Antibody mutations against a diguanylate cyclase, trial by trial

The target is a diguanylate cyclase from Gammaproteobacteria, possibly one domain of it.

Target sequence: MLDIDHFKKINDTYGHLEGDRVLKKLGQLLISQSEKTDLVSRFVGEEFLIFRPNTNRDDMLLFCKKLHVLMADIVIGTISLKGSIGVSFFSERMTFDDVFTQADSALYNAKELGRNRTEIYSNN

Starting antibody, heavy chain (H:) then light chain (L:), each numbered sequentially: VH: EVQLLESGGGLVQPGGSLRLSCAASGFTFSSYRMSWVRQAPGKGLEWVSTIGRSGDKKYDAESVKGRFTISRDNSKNTLYLQMNSLRAEDTAVYYCAKFKAVFISTGAQFILDPWGQGTLVTVSS VL: QSALTQPRSVSGSPGQSVTISCTGTRSNSISNLAVSWYQQHPGKAPKVIIYDDSKRPSGVPDRFSGSKSGNTASLTISGLQAEDEADYYCSAFDDGKFLFGGGTKVTVL

Predicted complex (target, then binder):
């Protein structure tokens, strides 16, 4: 689950049309980095949901690191685009609600820990 | 099993105040968004207010904005609705409801599942 | 008033079909939103019977079906049974807010 850092400031500084262009560029980036079995969707405002069924922890972390690098290539005026990412892994007996809620919690932790980072949900 | 139990309803005069509570059990309360939804007698459902997991984001219906305050205490697994400046049109059964994320063809959607039993608030002289 | 428009009531005989419409308003379009339907029996809390326009949760009979075209969603109850007599609400989620229709009472004759 990915959220654009300070997206309201982008809209307030550069206007709504630039905000919309940023969302489109980010969506195109996410699709370009996706596998055919992935689901990429825009979820609530500036948030994006990425579901990758055929992966593991190490590959998913590498994917997230790559996304942070590639997002920095999206420039709005003088600033590079940054985002926070929360990750959860589906395990036996988890519902979709469980895994979504865990990724959403991890995203919140990424924002609390300084943004522009990936956090993985932990039961600890 | 997930359970939501509302309390704190009753009879109150116009201009008065009342605080509703919703006790949650059977799930990790601090991980879920919650809503209040009300239903006036013989009328339909009306969304009242939504609160984020930590209480950091709140959304209020225009009909209650400035008068009602949603809050939560995650250490007590309890959702609250503080109702001030009550009016006759606030007379309703008040439900608390838990957000549930569902997988959809375009990603994810929120629905309300489960709902509590409701608590009746009557605003009358 | 209600955020979404529904007829106040519909009726049918046992075994027949009834259809309930749900139309977005100028302020609250549902064209780009996933629509849910809630069933409420008298004195009970609502429960979800349709989500994502047409999907049924586990345990909901297949005689309940949903669809959406443009700004109008529909719930169809086929093979109408006495226990289907209830109030039905369409709903959508939009950025922290739940939209609800005014509700439709289904009467089984």

No protein here was made or tested: the structures and the effects on binding are all computed. The starting antibody is the first template, and a variant replaces it only when predicted to bind better.

Trial 1. In the template, H:Y32 packs against the target's T101, H:R33 forms a salt bridge with D104, and H:A101 packs on F96 and F100 while its backbone hydrogen-bonds to D97. Could you give your best estimate of whether H:Y32H + H:R33T + H:A101K strengthens, weakens or preserves binding to the target?

Prediction: Weakens, by a large margin; the template stays. The model finds no reliable pose, so no new contacts can be read. One possible reason is that K101 puts a long, charged side chain where a small one sat against two aromatic rings, but the three mutations can't be separated.

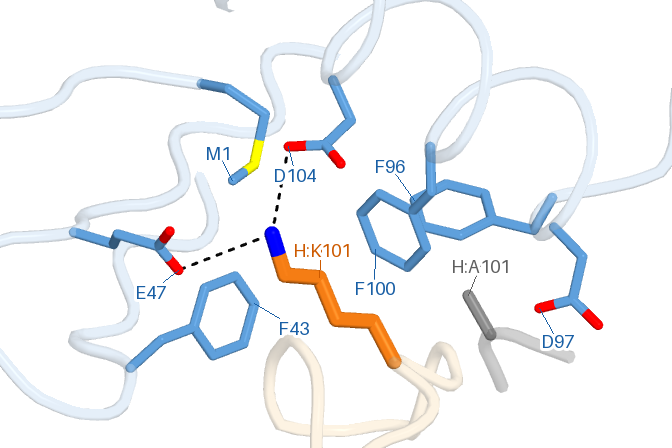
H:A101K near the target's F96, D97, F100 and D104, with the old side chain in gray, the new one in orange and the target's residues in blue. Each close-up shows one of several predicted models, with close polar atoms joined by dashes; the text goes by what most predictions agree on, which may be fewer bonds.

Trial 2. H:A108 packs on the target's F43, F96 and F100, and L:F93 on V44. H:D56 makes only slight contact with Y108. What is the expected affinity change for the H:D56S + H:A108Y + L:F93H variant?

Prediction: A large decrease; the template stays. Again no dependable pose emerges. Y is far bulkier than A, so crowding at position 108 may contribute, though the other two mutations could matter as well.

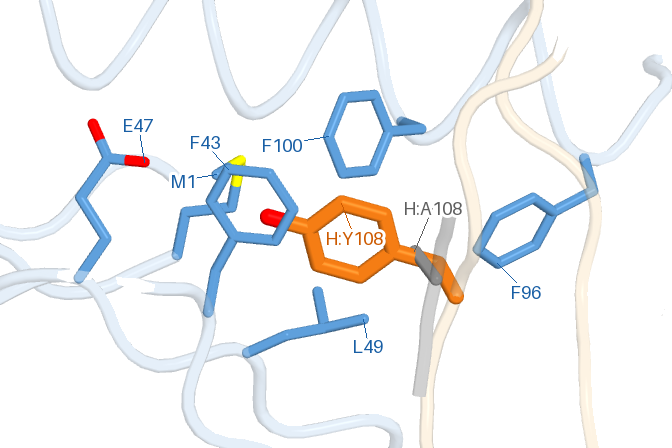
H:A108Y near the target's F43, L49, F96 and F100.

Trial 3. H:Y32 packs on the target's T101 and H:F103 on L39 and F96, while H:F99 has no lasting contact. How does H:Y32H + H:F99N + H:F103K alter the way the binder recognises the target?

Prediction: Recognition improves, and this variant becomes the template. H32 still packs on T101, N99 comes lightly against D97, and K103 packs on F51 and F96. Elsewhere, H:K57 gains salt bridges with the target's D3 and E47, while H:R33 loses its bridge to D104 and H:R53 its packing there. The new charge pairs may explain the gain, but no single mutation can claim it.

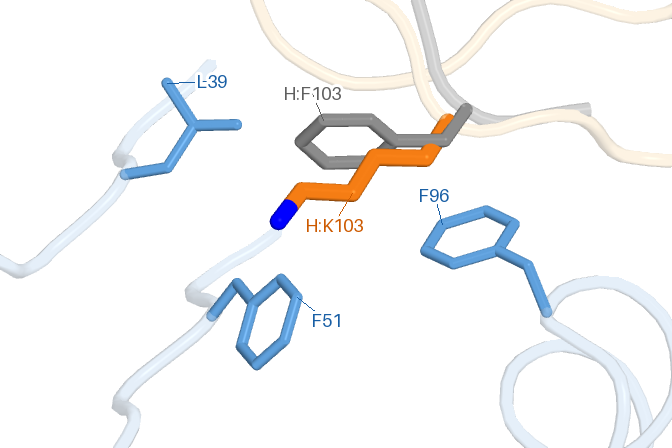
H:F103K near the target's L39, F51 and F96.

Trial 4. H:K103 now packs on the target's F51 and F96, and H:T106 lightly meets L39 and S41. What would you expect if H:K103N + H:T106V were applied to the binder and then tested against the target?

Prediction: Expect much weaker binding, likely; the template stays. No trustworthy pose is found. N is shorter than K and uncharged, so it may not replace what K103 provides, but T106V could also be involved.

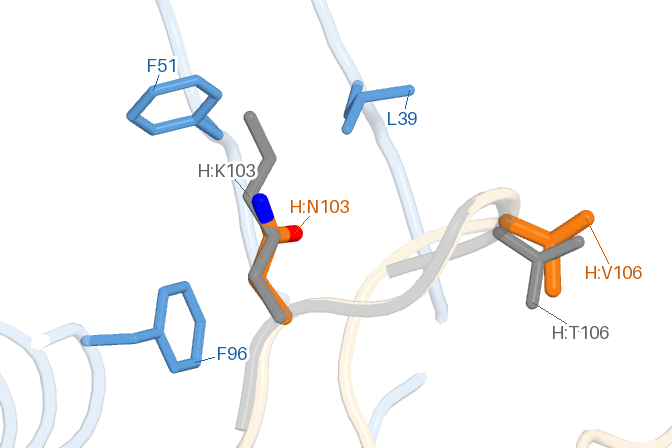
H:K103N + H:T106V near the target's L39, F51 and F96.

Trial 5. L:F93 packs on the target's V44, and L:G96 lightly touches the same residue. In what direction, if any, would L:F93V + L:G96D move binding to the target?

Prediction: Downward; the template stays. V93 keeps no steady contact, and D96 still only grazes V44. L:D95 loses a hydrogen bond to the backbone of G45, and H:K103 its packing on F51, while H:R53 gains packing on Y108. V is smaller than F, which probably costs light-chain packing, though G96D may share the blame.

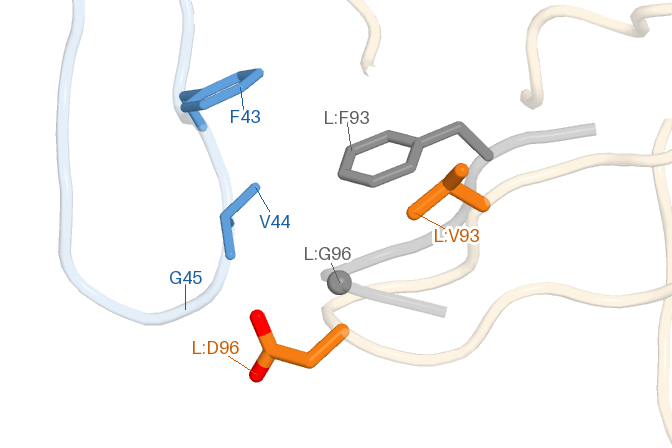
L:F93V + L:G96D near the target's F43, V44 and G45.

Trial 6. H:K100 packs on the target's D97, H:V102 lightly meets F96, and H:K103 packs on F51 and F96. Is the H:K100N + H:V102I + H:K103M variant likely to gain or lose affinity for the target?

Prediction: Likely to lose much affinity; the template stays. Yet all three new residues keep the same contacts, so the contacts don't explain the drop. Two positive charges are gone from a loop that faces the acidic D97, which may be part of the reason.

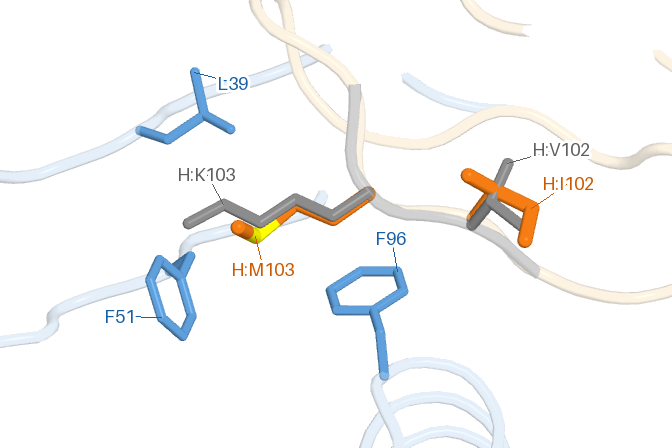
H:V102I + H:K103M near the target's L39, F51 and F96.

Trial 7. H:K98 forms a salt bridge with the target's D97, and H:F110 packs on F43 and F100. Would you estimate that H:K98P + H:F110G strengthens, weakens or preserves binding?

Prediction: Weakens, by this estimate; the template stays. P98 has no steady contact and G110 only brushes F43. H:R53 gains packing on D104 and a hydrogen bond to its backbone, which evidently doesn't compensate. The likely cost is a lost charge pair, a lost aromatic side chain, or both.

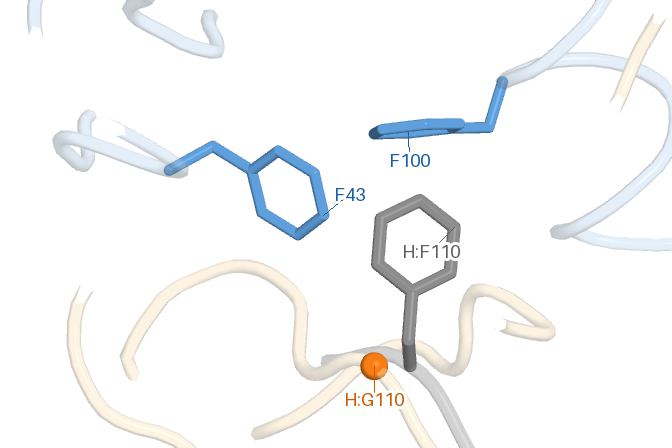
H:F110G near the target's F43 and F100.

Trial 8. H:A108 packs on the target's F43 and F96. What affinity change is expected for H:A108V alone?

Prediction: A decrease; the template stays. V108 packs on L49, F96 and F100, and H:R53 gains packing on D104, so contacts are exchanged rather than simply lost. Perhaps even this modest extra bulk fits poorly, though the contacts don't show it directly.

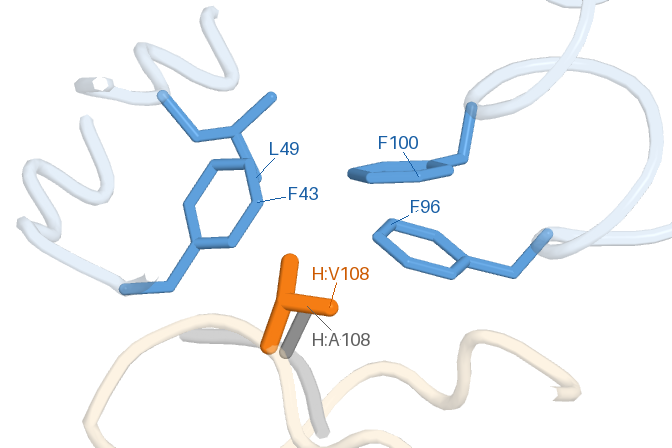
H:A108V near the target's F43, L49, F96 and F100.

Trial 9. L:G96 makes slight contact with the target's V44. How does L:G96P, on its own, alter recognition of the target?

Prediction: Recognition is about unchanged; the template stays. P96 now packs on V44. H:R53 gains a salt bridge with E47 and packing on D104 but leaves S105, and H:K103 adds packing on L39. H:K57, however, loses its salt bridges with D3 and E47. These gains and losses may roughly cancel.

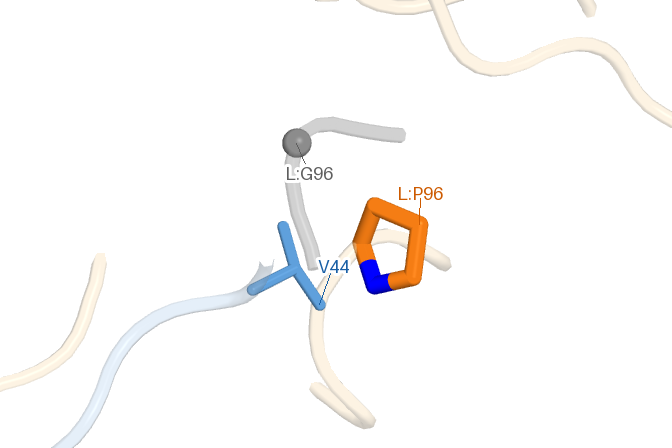
L:G96P near the target's V44.

Trial 10. H:G107 lies lightly against the target's L39, S41 and L49. What would you expect if H:G107S were the only change?

Prediction: Expect much weaker binding, likely; the template stays. The model gives no pose to rely on. G has no side chain, so even a small one may be too much here.

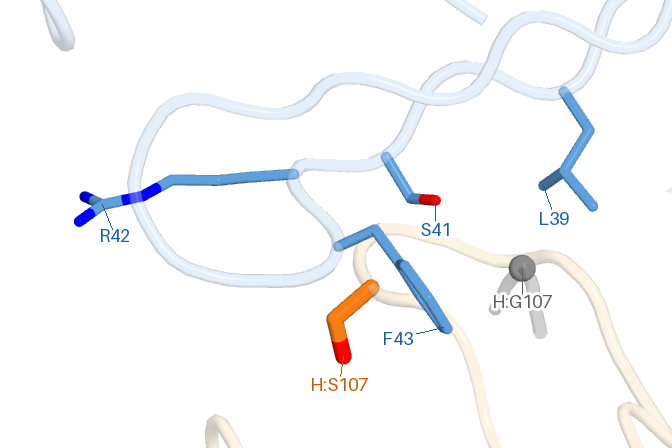
H:G107S, laid onto the template's pose, near the target's L39, S41, R42 and F43.

Trial 11. H:R53 forms a salt bridge with the target's D104 and packs on S105. In what direction, if any, would H:R53Q move binding?

Prediction: Upward, and this variant becomes the template. Q53 packs on D104 and hydrogen-bonds to its backbone and to S105. H:R33 regains its salt bridge with D104, while H:K103 loses packing on F51. Q is polar but uncharged, so it may hold this spot while leaving D104's charge to R33.

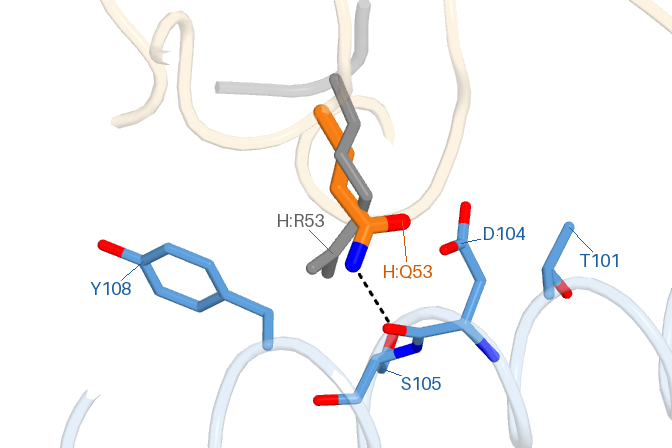
H:R53Q near the target's T101, D104, S105 and Y108.

Trial 12. H:K100 packs on the target's D97, H:F110 on F43 and F100, and H:S105 just reaches L39. Is H:K100L + H:S105I + H:F110Y likely to gain or lose affinity?

Prediction: Likely to lose affinity; the template stays. All three positions keep their contacts, and H:K103 regains packing on F51, so the contacts don't account for the loss. L100 does remove a positive charge beside D97, a possible cause among three mutations.

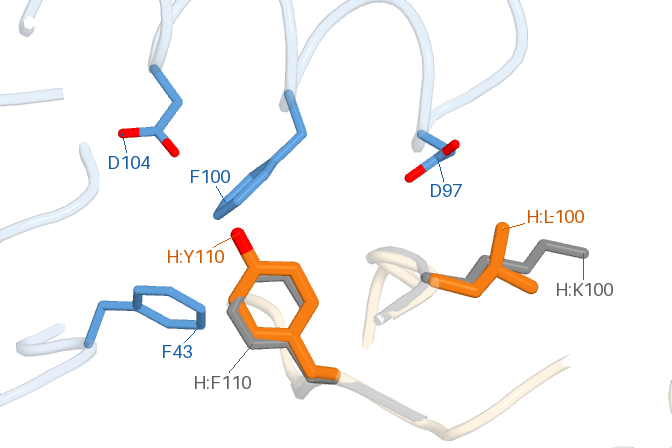
H:K100L + H:F110Y near the target's F43, D97, F100 and D104.

Trial 13. H:S31 sits lightly against the target's T101 and S105. Does H:S31N strengthen, weaken or preserve binding, at best estimate?

Prediction: Preserves it, more or less; the template stays. N31 hydrogen-bonds to S105 and Y121, but these added polar contacts bring no clear predicted benefit.

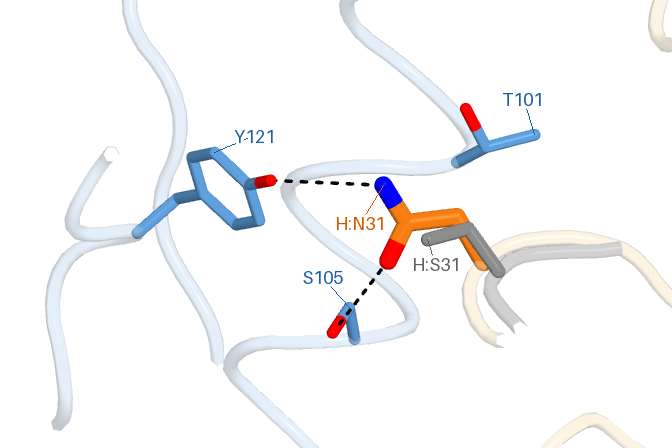
H:S31N near the target's T101, S105 and Y121.

Trial 14. H:F110 packs on the target's F43 and F100, while H:G55 has no steady contact. What is the expected affinity change for H:G55E + H:F110L?

Prediction: An increase, and this variant becomes the template. L110 keeps the packing on F43 and F100, and E55 still touches nothing steadily. H:Q53 gains packing on S105 but loses its hydrogen bond to the backbone of D104, and H:K57 loses its bridge to E47. The contacts don't explain the gain, and the two mutations aren't separated.

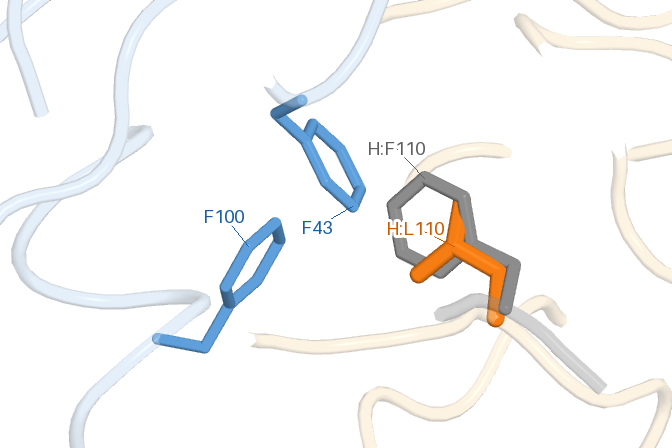
H:F110L near the target's F43 and F100.

Trial 15. H:A108 packs on the target's F96, which H:V102 and H:G107 approach only lightly; G107 also grazes L39 and S41. How does H:V102E + H:G107R + H:A108S alter recognition?

Prediction: Recognition worsens greatly; the template stays. E102 still lightly meets F96, R107 barely reaches S41, and S108 trades its packing on F96 for slight contact with S41 and F43. Polar and charged side chains probably suit this largely nonpolar patch poorly, but the blame can't be divided.

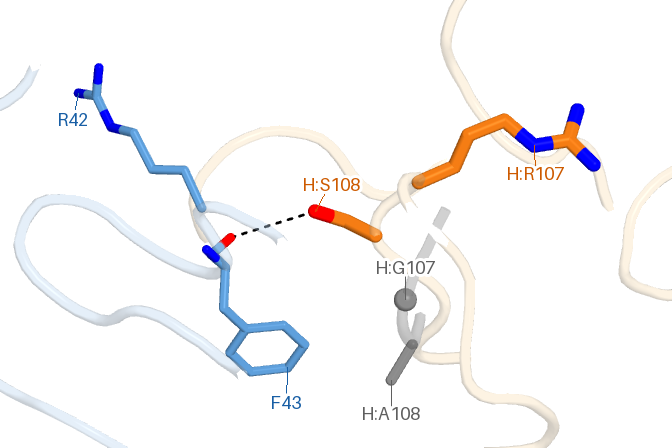
H:G107R + H:A108S near the target's R42 and F43, with the old binder laid onto the new pose.

Trial 16. H:Y59 packs on the target's V44, L:F93 on F43 and V44, and H:K103 on F51 and F96. What would you expect from H:Y59N + H:K103Y + L:F93S?

Prediction: Expect much weaker binding, likely; the template stays. Y103 packs on L39, F51 and F96, and H:A108 adds F100, but N59 and S93 have no steady contact. Losing two aromatic side chains from V44 is a plausible reason, though K103Y can't be excluded.

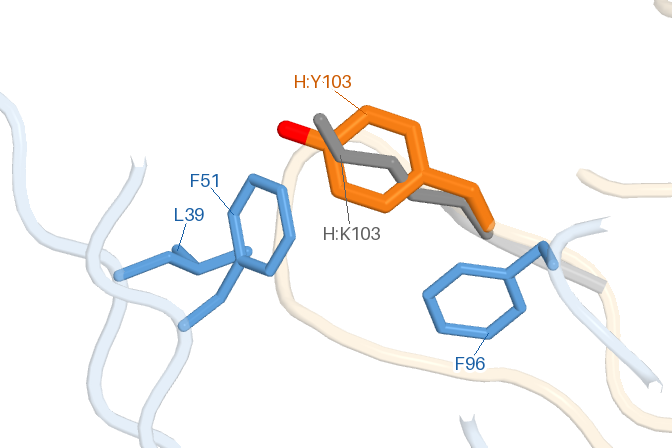
H:K103Y near the target's L39, F51 and F96.

The overall best is therefore the variant from trial 14, predicted to bind far better than the starting antibody. It carries H:Y32H, H:R53Q, H:G55E, H:F99N, H:F103K and H:F110L.

Final antibody: VH: EVQLLESGGGLVQPGGSLRLSCAASGFTFSSHRMSWVRQAPGKGLEWVSTIGQSEDKKYDAESVKGRFTISRDNSKNTLYLQMNSLRAEDTAVYYCAKNKAVKISTGAQLILDPWGQGTLVTVSS VL: QSALTQPRSVSGSPGQSVTISCTGTRSNSISNLAVSWYQQHPGKAPKVIIYDDSKRPSGVPDRFSGSKSGNTASLTISGLQAEDEADYYCSAFDDGKFLFGGGTKVTVL

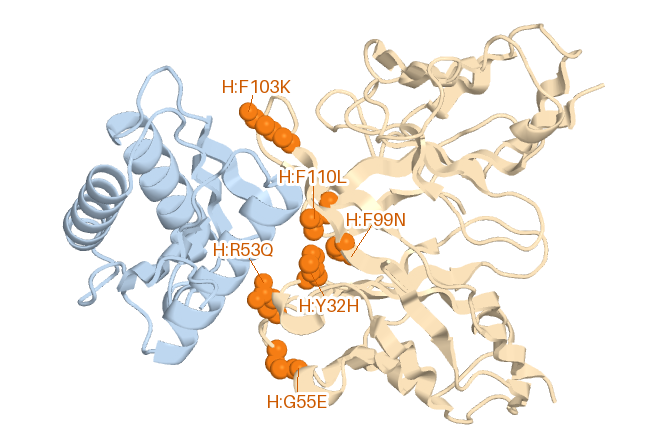
The whole final complex, with the target in pale blue, the binder in pale orange and the side chains that differ from the start as orange spheres.

What does this target want from a binder? The predictions favor positive charge facing its acidic residues: H:R33 toward D104 and E47, H:K57 toward D3 and E46, and H:K98 toward D97. H:K100 is best left as K, since both variants that replaced it lost ground, though always alongside other mutations. At H:53, neutral, polar Q is favored over R, a result that stands on its own.

The target's F43, F96 and F100 call for nonpolar partners that fit. H:A108 should stay small and nonpolar: V alone is predicted to weaken binding, and the variants with Y or S fare much worse. H:G107 should stay G. H:110 appears to suit L, while variants with G or Y there lose affinity. Keep the aromatic side chains of H:Y59 and L:F93 near V44; every variant that changed either one scored lower, but never in isolation. H:K103 also looks worth keeping, as variants with N, M or Y all drop sharply, again in company.

H:S31N and L:G96P change little. Above all, avoid bulk at H:107 and H:108, and don't judge a mutation by its contacts alone: several variants kept theirs and were still predicted to bind worse.